The starting design is a helical minibinder of 94 residues, set against the strands and loops of a cadherin domain from human Protocadherin Fat 4.

Target sequence: SQVAYSFVVFENVALGYHVGSVSASTMDLNSNISYLITTGDQKGMFAINQVTGQLTTANVIDREEQSFYQLKVVASGGTVTGDTMVNITVKDLNDNSPHF

Starting binder sequence: SSKVFNKILNKLKKAKSLKERYKIIDKFVDDLEKGGESALNELKDTVLGIQKYLGKNYAIFTQIAIEAAENGDWSHALYILRQMLLNLVQYIMQ

Computed backbone of the complex, before any changes:
């Protein structure tokens, strides 16, 4: 991968919560790009918008189950493709709150 | 015909919430995983249907899913299928 992204998300956020966005470009400014997550998310916790590159949650994240994700996102312009790595760190809801 | 793809597409269109659509996808993938001899044909029908719906840029993703399944890597094939179905949901909802 030539470019890597790093995002943070809290556990237990609602479905469809916006995590972050990726953007691929080509020398051909008129090319449509389609995005897909291809690896790194065995249980399908994330979705990517094929047009905008926006990452959202597709399941309820449990930090104790998995606290870090390395996603491979493939961008396709038809005859050419590229990929990038997206690192997602899951934060505990109570990281900054007192708890008895 | 594309009976498998049309069935899931129609269920996703009738659903009234994102949560319901994701449950439909989860059940579809679980049922396909348990489908035995028909699973490969059902996978192919579905990913080709999604590609036809979402456009030619999806050809590489269709290829990845089918090749994974043909090589026996069903966990990867079903993962790609799930991601393609999530994109289909986004297209339907616009």
């Amino acid at each position: 991968s030539q470019v890597a992204y790093s995002f943070v998300v809290f556990e237990n956020v609602a479905l469809g919560y916006h995590v972050g966005s990726v953007s691929a470009s080509t020398m051909d400014l008129n090319s449509n790009i389609s995005y897909l997550i291809t690896t790194g998310d065995q249980k399908g916790m994330f979705a990517i918008n094929q047009v905008t590159g926006q990452l959202t949650t597709a399941n309820v994240i449990d930090r104790e189950e998995q606290s870090f994700y390395q996603l491979k996102v493939v961008a396709s312009g038809g005859t050419v493709t590229g990929d990038t790595m997206v690192n997602i760190t899951v934060k505990d809801l109570n990281d900054n709150s007192p708890h008895f | 015909s594309s009976k498998v793809f049309n069935k899931i597409l129609n269920k996703l269109k009738k659903a009234k919430s994102l949560k319901e659509r994701y449950k439909i996808i989860d059940k579809f993938v679980d049922d396909l995983e348990k489908g035995g001899e028909s699973a490969l044909n059902e996978l192919k029908d579905t990913v080709l249907g999604i590609q036809k719906y979402l456009g030619k840029n999806y050809a590489i993703f269709t290829q990845i899913a089918i090749e994974a399944a043909e090589n026996g890597d069903w966990s990867h094939a079903l993962y790609i299928l799930r991601q393609m179905l999530l994109n289909l949901v986004q297209y339907i909802m616009q």

Every structure and every judgment about binding here is computed, and none is measured.

The binder's helix 5 lies along the target from Tyr35 to Gln50, and its His76, Arg82, Gln83 and Asn87 hydrogen-bond to the target's backbone. On helix 4, Phe61 covers a strand surface around target Leu36 and Val74, while the binder's Asn57 bonds to the backbone of target Asn32, Ser76 and Gly78. Helix 2 rests Leu18, Lys19 and Tyr22 against target Leu15. Each mutant is built on and compared with the template, the best design so far.

The first mutant, Q83N, ranks worse. In helix 5, Gln83 packs against target Leu36 and Ile37 and reaches the backbone of target Phe46. Asparagine keeps the packing but, being a carbon shorter, bonds to the backbone of target Ile37 instead. The amide's reach seems to matter here.

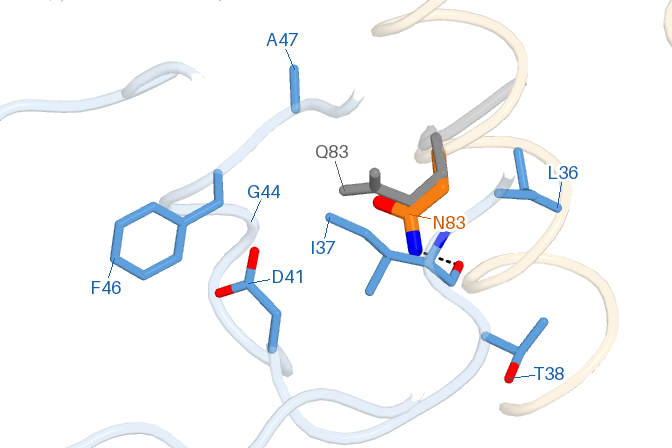
Q83N near target Leu36, Ile37 and Phe46, with the old side chain gray, the new one orange and target residues blue. Dashes in these pictures mark polar contacts in a single prediction; the text goes by what most predictions agree on, which may be fewer bonds.

With L18F, predicted affinity falls. Phenylalanine touches target Leu15 from helix 2 as leucine does, but the binder's neighboring Lys19 loses its contact there, and contacts shift along helix 5. The bulkier ring may alter how the binder sits.

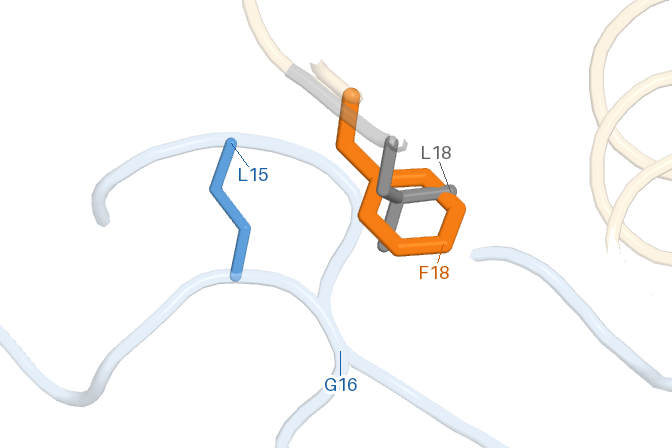
L18F beside target Leu15 and Gly16.

Y22L and N57S together come out far behind in the prediction. Leu22 preserves the tyrosine's contacts with target Leu15 and Ala58. Ser57 finds a hydrogen bond to target Ser34 but gives up the asparagine's bonds to the backbone of target Asn32, Ser76 and Gly78. That loss is the likelier cause, though the two mutations are not tested separately.

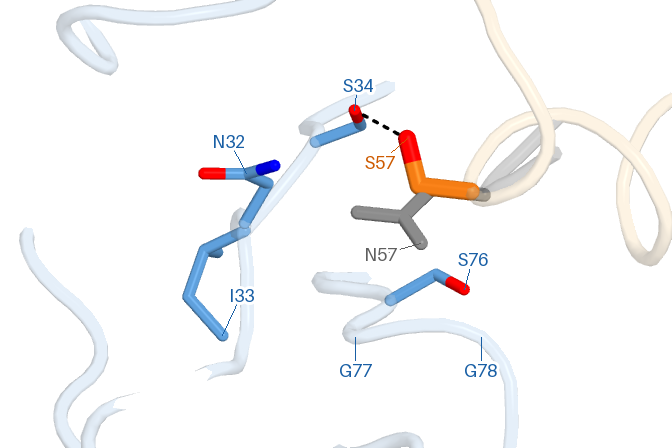
N57S among target Asn32, Ser34, Ser76 and Gly78.

The mutant carrying Y22W, N57M and I60Y ranks far worse. The prediction cannot place it reliably on the target, so its contacts are unknown. Methionine lacks the amide of the binder's Asn57, and the other mutations add bulk, including at Ile60, which only grazes target Ser76 and Thr81. Any of them could contribute.

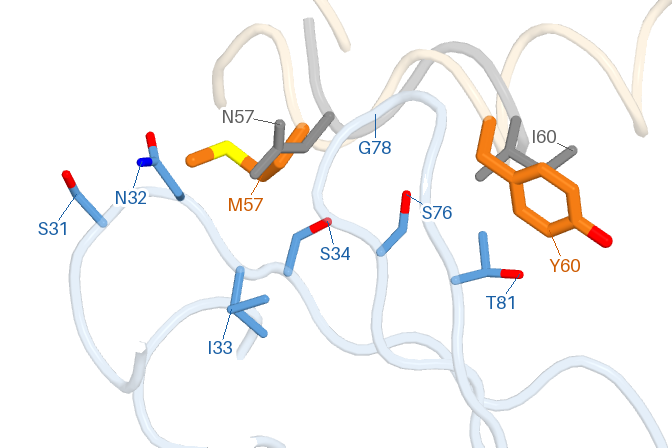
N57M and I60Y, shown with target Asn32, Ser76, Gly78 and Thr81.

N87Q comes out behind the template. Asn87 in helix 5 bonds to the backbone of target Tyr35, whereas the longer glutamine bonds to that of target Ile48 and Gln50 and touches target Leu36. Meanwhile, the binder's Lys19 and Tyr22 lose their packing. In this template, the extra length may be accommodated at the expense of helix 2.

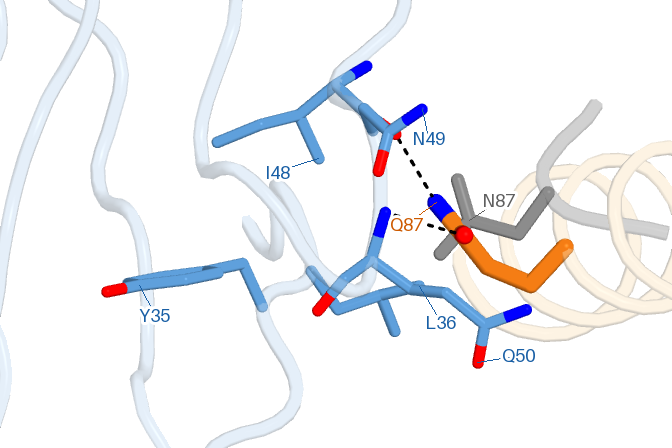
N87Q with target Tyr35, Leu36, Ile48 and Gln50.

Y58Q leaves the ranking about level, and the template stays. On helix 4, the tyrosine's packing against target Ser34 and Gln50 gives way to a hydrogen bond with that same Gln50. Gains and losses elsewhere appear to balance, so the ring seems dispensable in this setting.

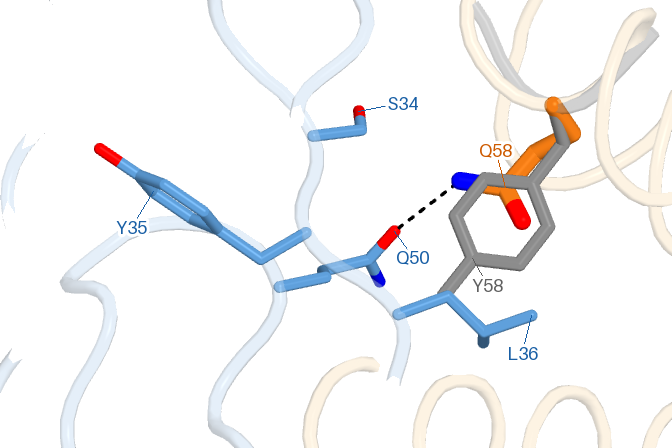
Y58Q next to target Ser34 and Gln50.

Predicted affinity falls when L54N, N57L and Y91L are combined. Asn54 in helix 3 retains little of the leucine's contact with target Gln50, which the binder's Leu91 only brushes. Leu57 lies against target Asn32 and Gly77 and keeps its main-chain bond to target Ser76, but its side chain cannot hydrogen-bond. Nonpolar packing may be a poor substitute for the amide beside these loops.

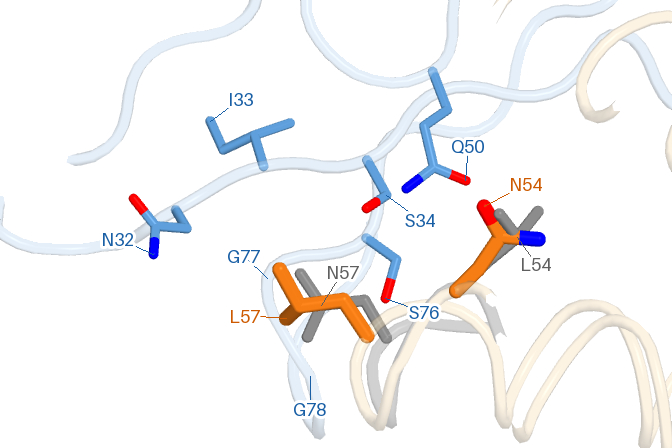
N57L and L54N with target Asn32, Gln50, Ser76 and Gly77.

K7R paired with N57P ranks worse. Position 7 in helix 1 makes no lasting target contact with either residue. Proline retains only the main-chain bond to target Ser76, and the binder's Leu54 and Tyr58 come away from target Gln50. The missing amide is again a plausible cause, perhaps along with proline's constrained backbone.

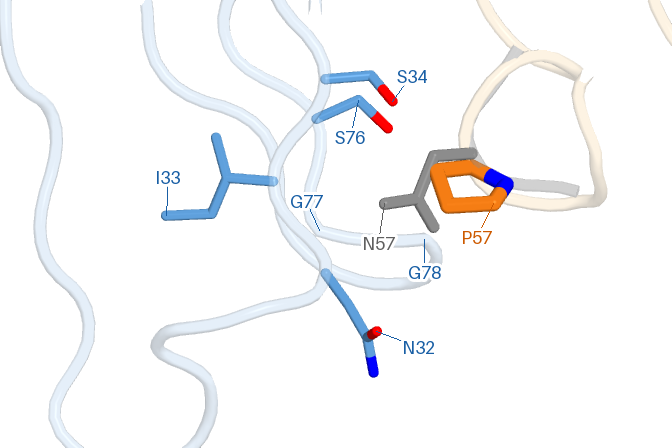
N57P near target Asn32, Ser76, Gly77 and Gly78.

For Y22L, N87W and Q90H, predicted affinity falls sharply. No dependable arrangement of the complex emerges, so contacts cannot explain the result. In the template, Asn87 sits close against the backbone of target Tyr35, where a tryptophan could be hard to fit, but the other mutations may share the blame.

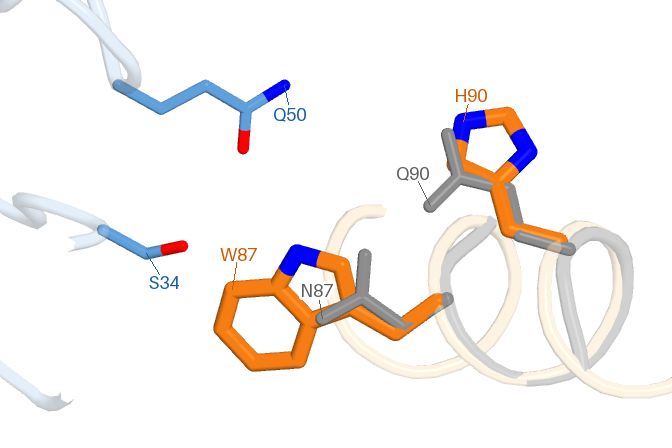
N87W and Q90H near target Ser34 and Gln50, with the old binder laid onto the new pose.

L54M with M84Q comes out ahead in the prediction. Each keeps its predecessor's partner: Met54 packs against target Gln50, and Gln84 of helix 5 against target Leu36. Elsewhere on the binder, Asn57 gains contact with target Gly78, and Asn87 moves its hydrogen bond from the backbone of target Tyr35 to that of target Ile48. A small adjustment in fit may be responsible, though neither mutation can be credited alone. Both enter the template.

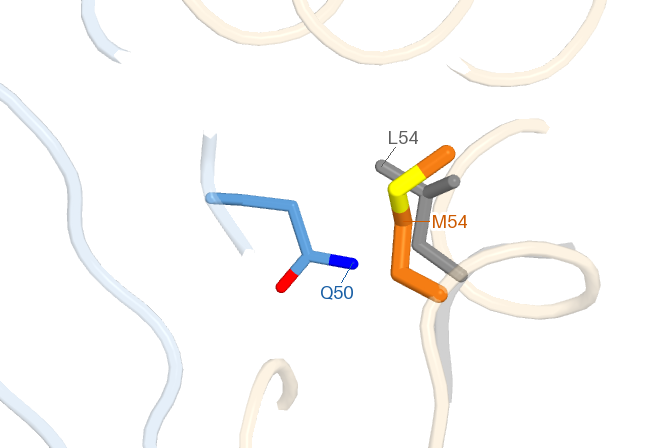
L54M beside target Gln50.

The combination of L12I, K52N and K56S ranks worse. None of the original residues touches the target steadily, and of the new ones only Ser56 grazes it, at target Gly78. The binder's Asn57 and Asn87 lose the contacts they have just gained, while others form. The effect is presumably indirect, and the contacts do not settle its cause.

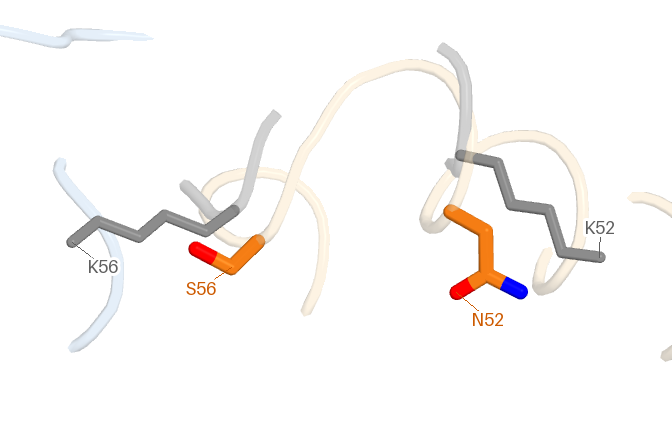
K56S and K52N on the binder, with no target residue close enough to be drawn.

K19M, Y79H and Q83V put the next mutant far behind. Met19 still meets target Leu15, and the binder's His79 adds hydrogen bonds to the backbone of target Thr38 and Asp41. Valine at 83 keeps the packing against target Leu36 and Ile37 but cannot bond to target Phe46, and the binder's His76 and Asn87 also lose bonds to the target's backbone. Given Q83N, position 83 is a reasonable suspect.

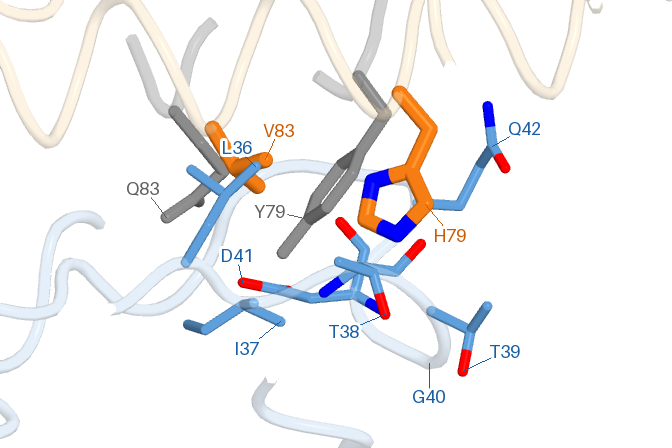
Y79H and Q83V along target Leu36, Ile37, Thr38 and Asp41.

With N41D, Y79T and Y91F, predicted affinity rises slightly. Binder positions 41 and 91 have no steady target contact before or after. In helix 5, the small Thr79 only skims the stretch around target Thr38, Asp41 and Gln42 that tyrosine covers. The binder's Arg82 now bonds to the backbone of target Gln42 and touches target Lys43, so removing the ring may give it better access to this loop. That remains an inference, and all three mutations are carried forward.

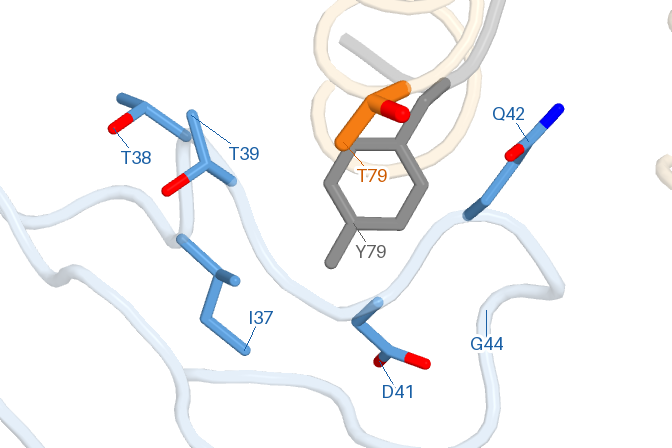
Y79T with target Thr38, Thr39, Asp41 and Gln42.

L12I plus Q83K ranks far worse. Binder position 12 remains out of contact. Lys83 keeps the glutamine's partners and adds a salt bridge to target Asp41, so the local contacts do not explain the drop. Partly burying a charge may cost more than the bridge returns, or the branched Ile12, present in an earlier losing mutant too, may disturb helix 1.

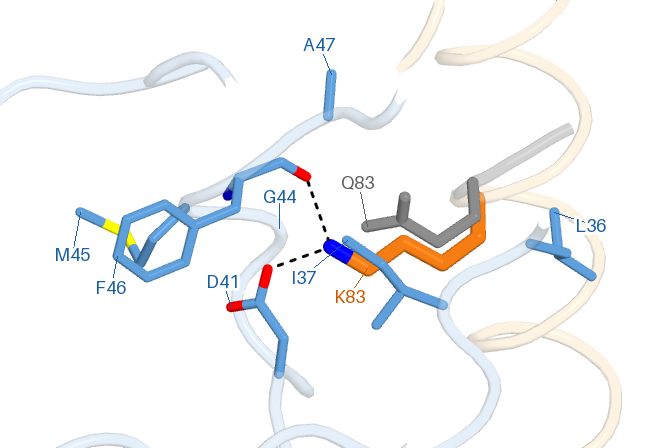
Q83K among target Leu36, Ile37, Asp41 and Phe46.

A mutant combining F61A, R82H and N87H comes out far behind in the prediction. Alanine gives up nearly all of the phenylalanine's packing across target Ser34, Tyr35, Leu36, Val74 and Ser76. On the binder's helix 5, His82 retains only target Gly44, although His87 bonds to the backbone of target Tyr35 and Ile48. Uncovering the hydrophobic strand surface is probably costly, but its share cannot be isolated.

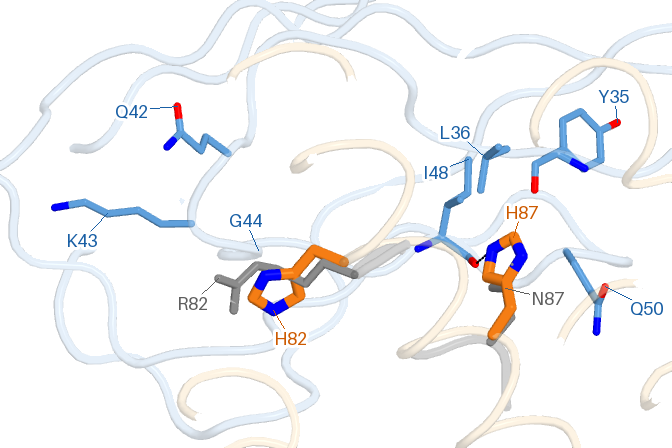
N87H and R82H with target Tyr35, Gln42, Gly44 and Ile48.

Predicted affinity falls a little with Y58M. Methionine keeps the contact with target Gln50 but not the one that tyrosine makes with target Leu36 in this template. Next door, the binder's Asn57 loses its packing against target Gly77 and Gly78, which may outweigh the gains elsewhere.

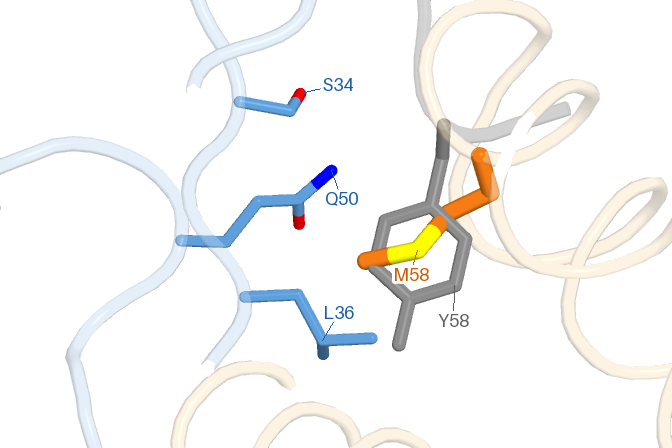
Y58M near target Ser34, Leu36 and Gln50.

N87Q, tried on the current template, ranks slightly better and is kept. Glutamine preserves the asparagine's bond to the backbone of target Ile48, adds one to that of target Tyr35, and packs against target Leu36 as well as Gln50. This time helix 2 keeps its contacts. The same mutation comes out behind on the starting design, so the intervening changes apparently let the longer side chain fit.

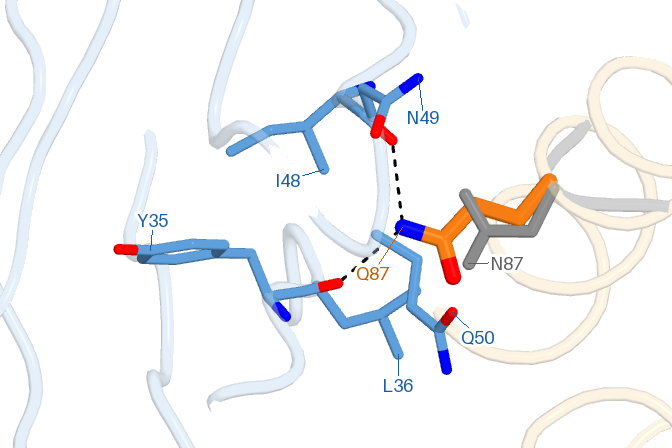
N87Q among target Tyr35, Leu36, Ile48 and Gln50.

Y58N together with Q90Y comes out behind. Asn58 replaces packing against target Gln50 with a hydrogen bond, and the binder's Tyr90 packs and bonds with target Asn49, which glutamine hardly reaches. However, the binder's Met54 leaves target Gln50, and its Asn57 loses packing with target Gly77 and a bond to target Gly78. The new bonds seem not to repay these losses.

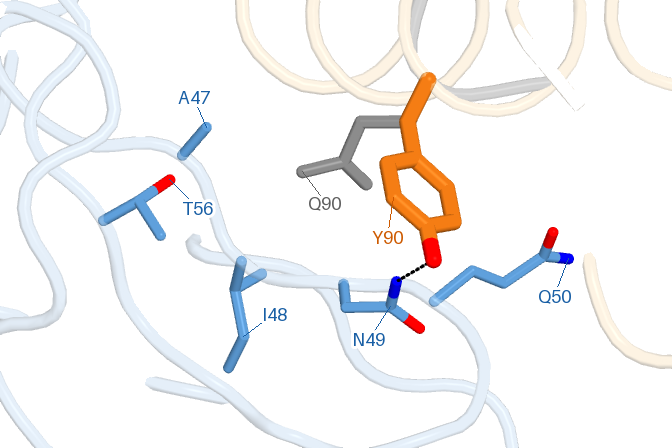
Q90Y beside target Ala47, Asn49 and Thr56.

The best design overall carries N41D, L54M, Y79T, M84Q, N87Q and Y91F. It ranks far better than the starting design, and its interface is predicted with confidence.

Final binder sequence: SSKVFNKILNKLKKAKSLKERYKIIDKFVDDLEKGGESALDELKDTVLGIQKYMGKNYAIFTQIAIEAAENGDWSHALTILRQQLLQLVQFIMQ

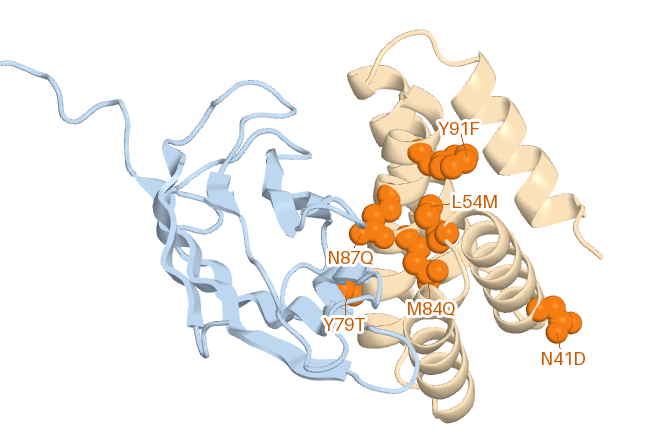
The whole final complex, with the target pale blue, the binder pale orange and the side chains that differ from the start as orange spheres.

Against this target, the predictions favor neutral amides that reach exposed backbone. These are Asn57, bonding to target Asn32 and Gly78; the binder's Gln83, reaching target Phe46; and the binder's Gln87, spanning target Tyr35 and Ile48, though its small edge over asparagine depends on the surrounding sequence. They also appear to favor a large hydrophobic side chain, Phe61, over the strands around target Leu36 and Val74.

Around this center, the favored binder keeps Leu18 against target Leu15, His76 at target Thr38, Arg82 along the target's Gln42 to Gly44 loop, and Leu86 on target Ala47 and Ala58. The binder's Met54 and Gln84 are favored as a pair, position 79 can do without a large ring, and nothing tried at 58 improves on tyrosine. The predictions argue against shortening Gln83 or enlarging Leu18 to phenylalanine. Less certainly, since the evidence comes from combined mutations, they also discourage replacing Asn57, putting valine or lysine at 83, shrinking Phe61, or placing a ring at 87.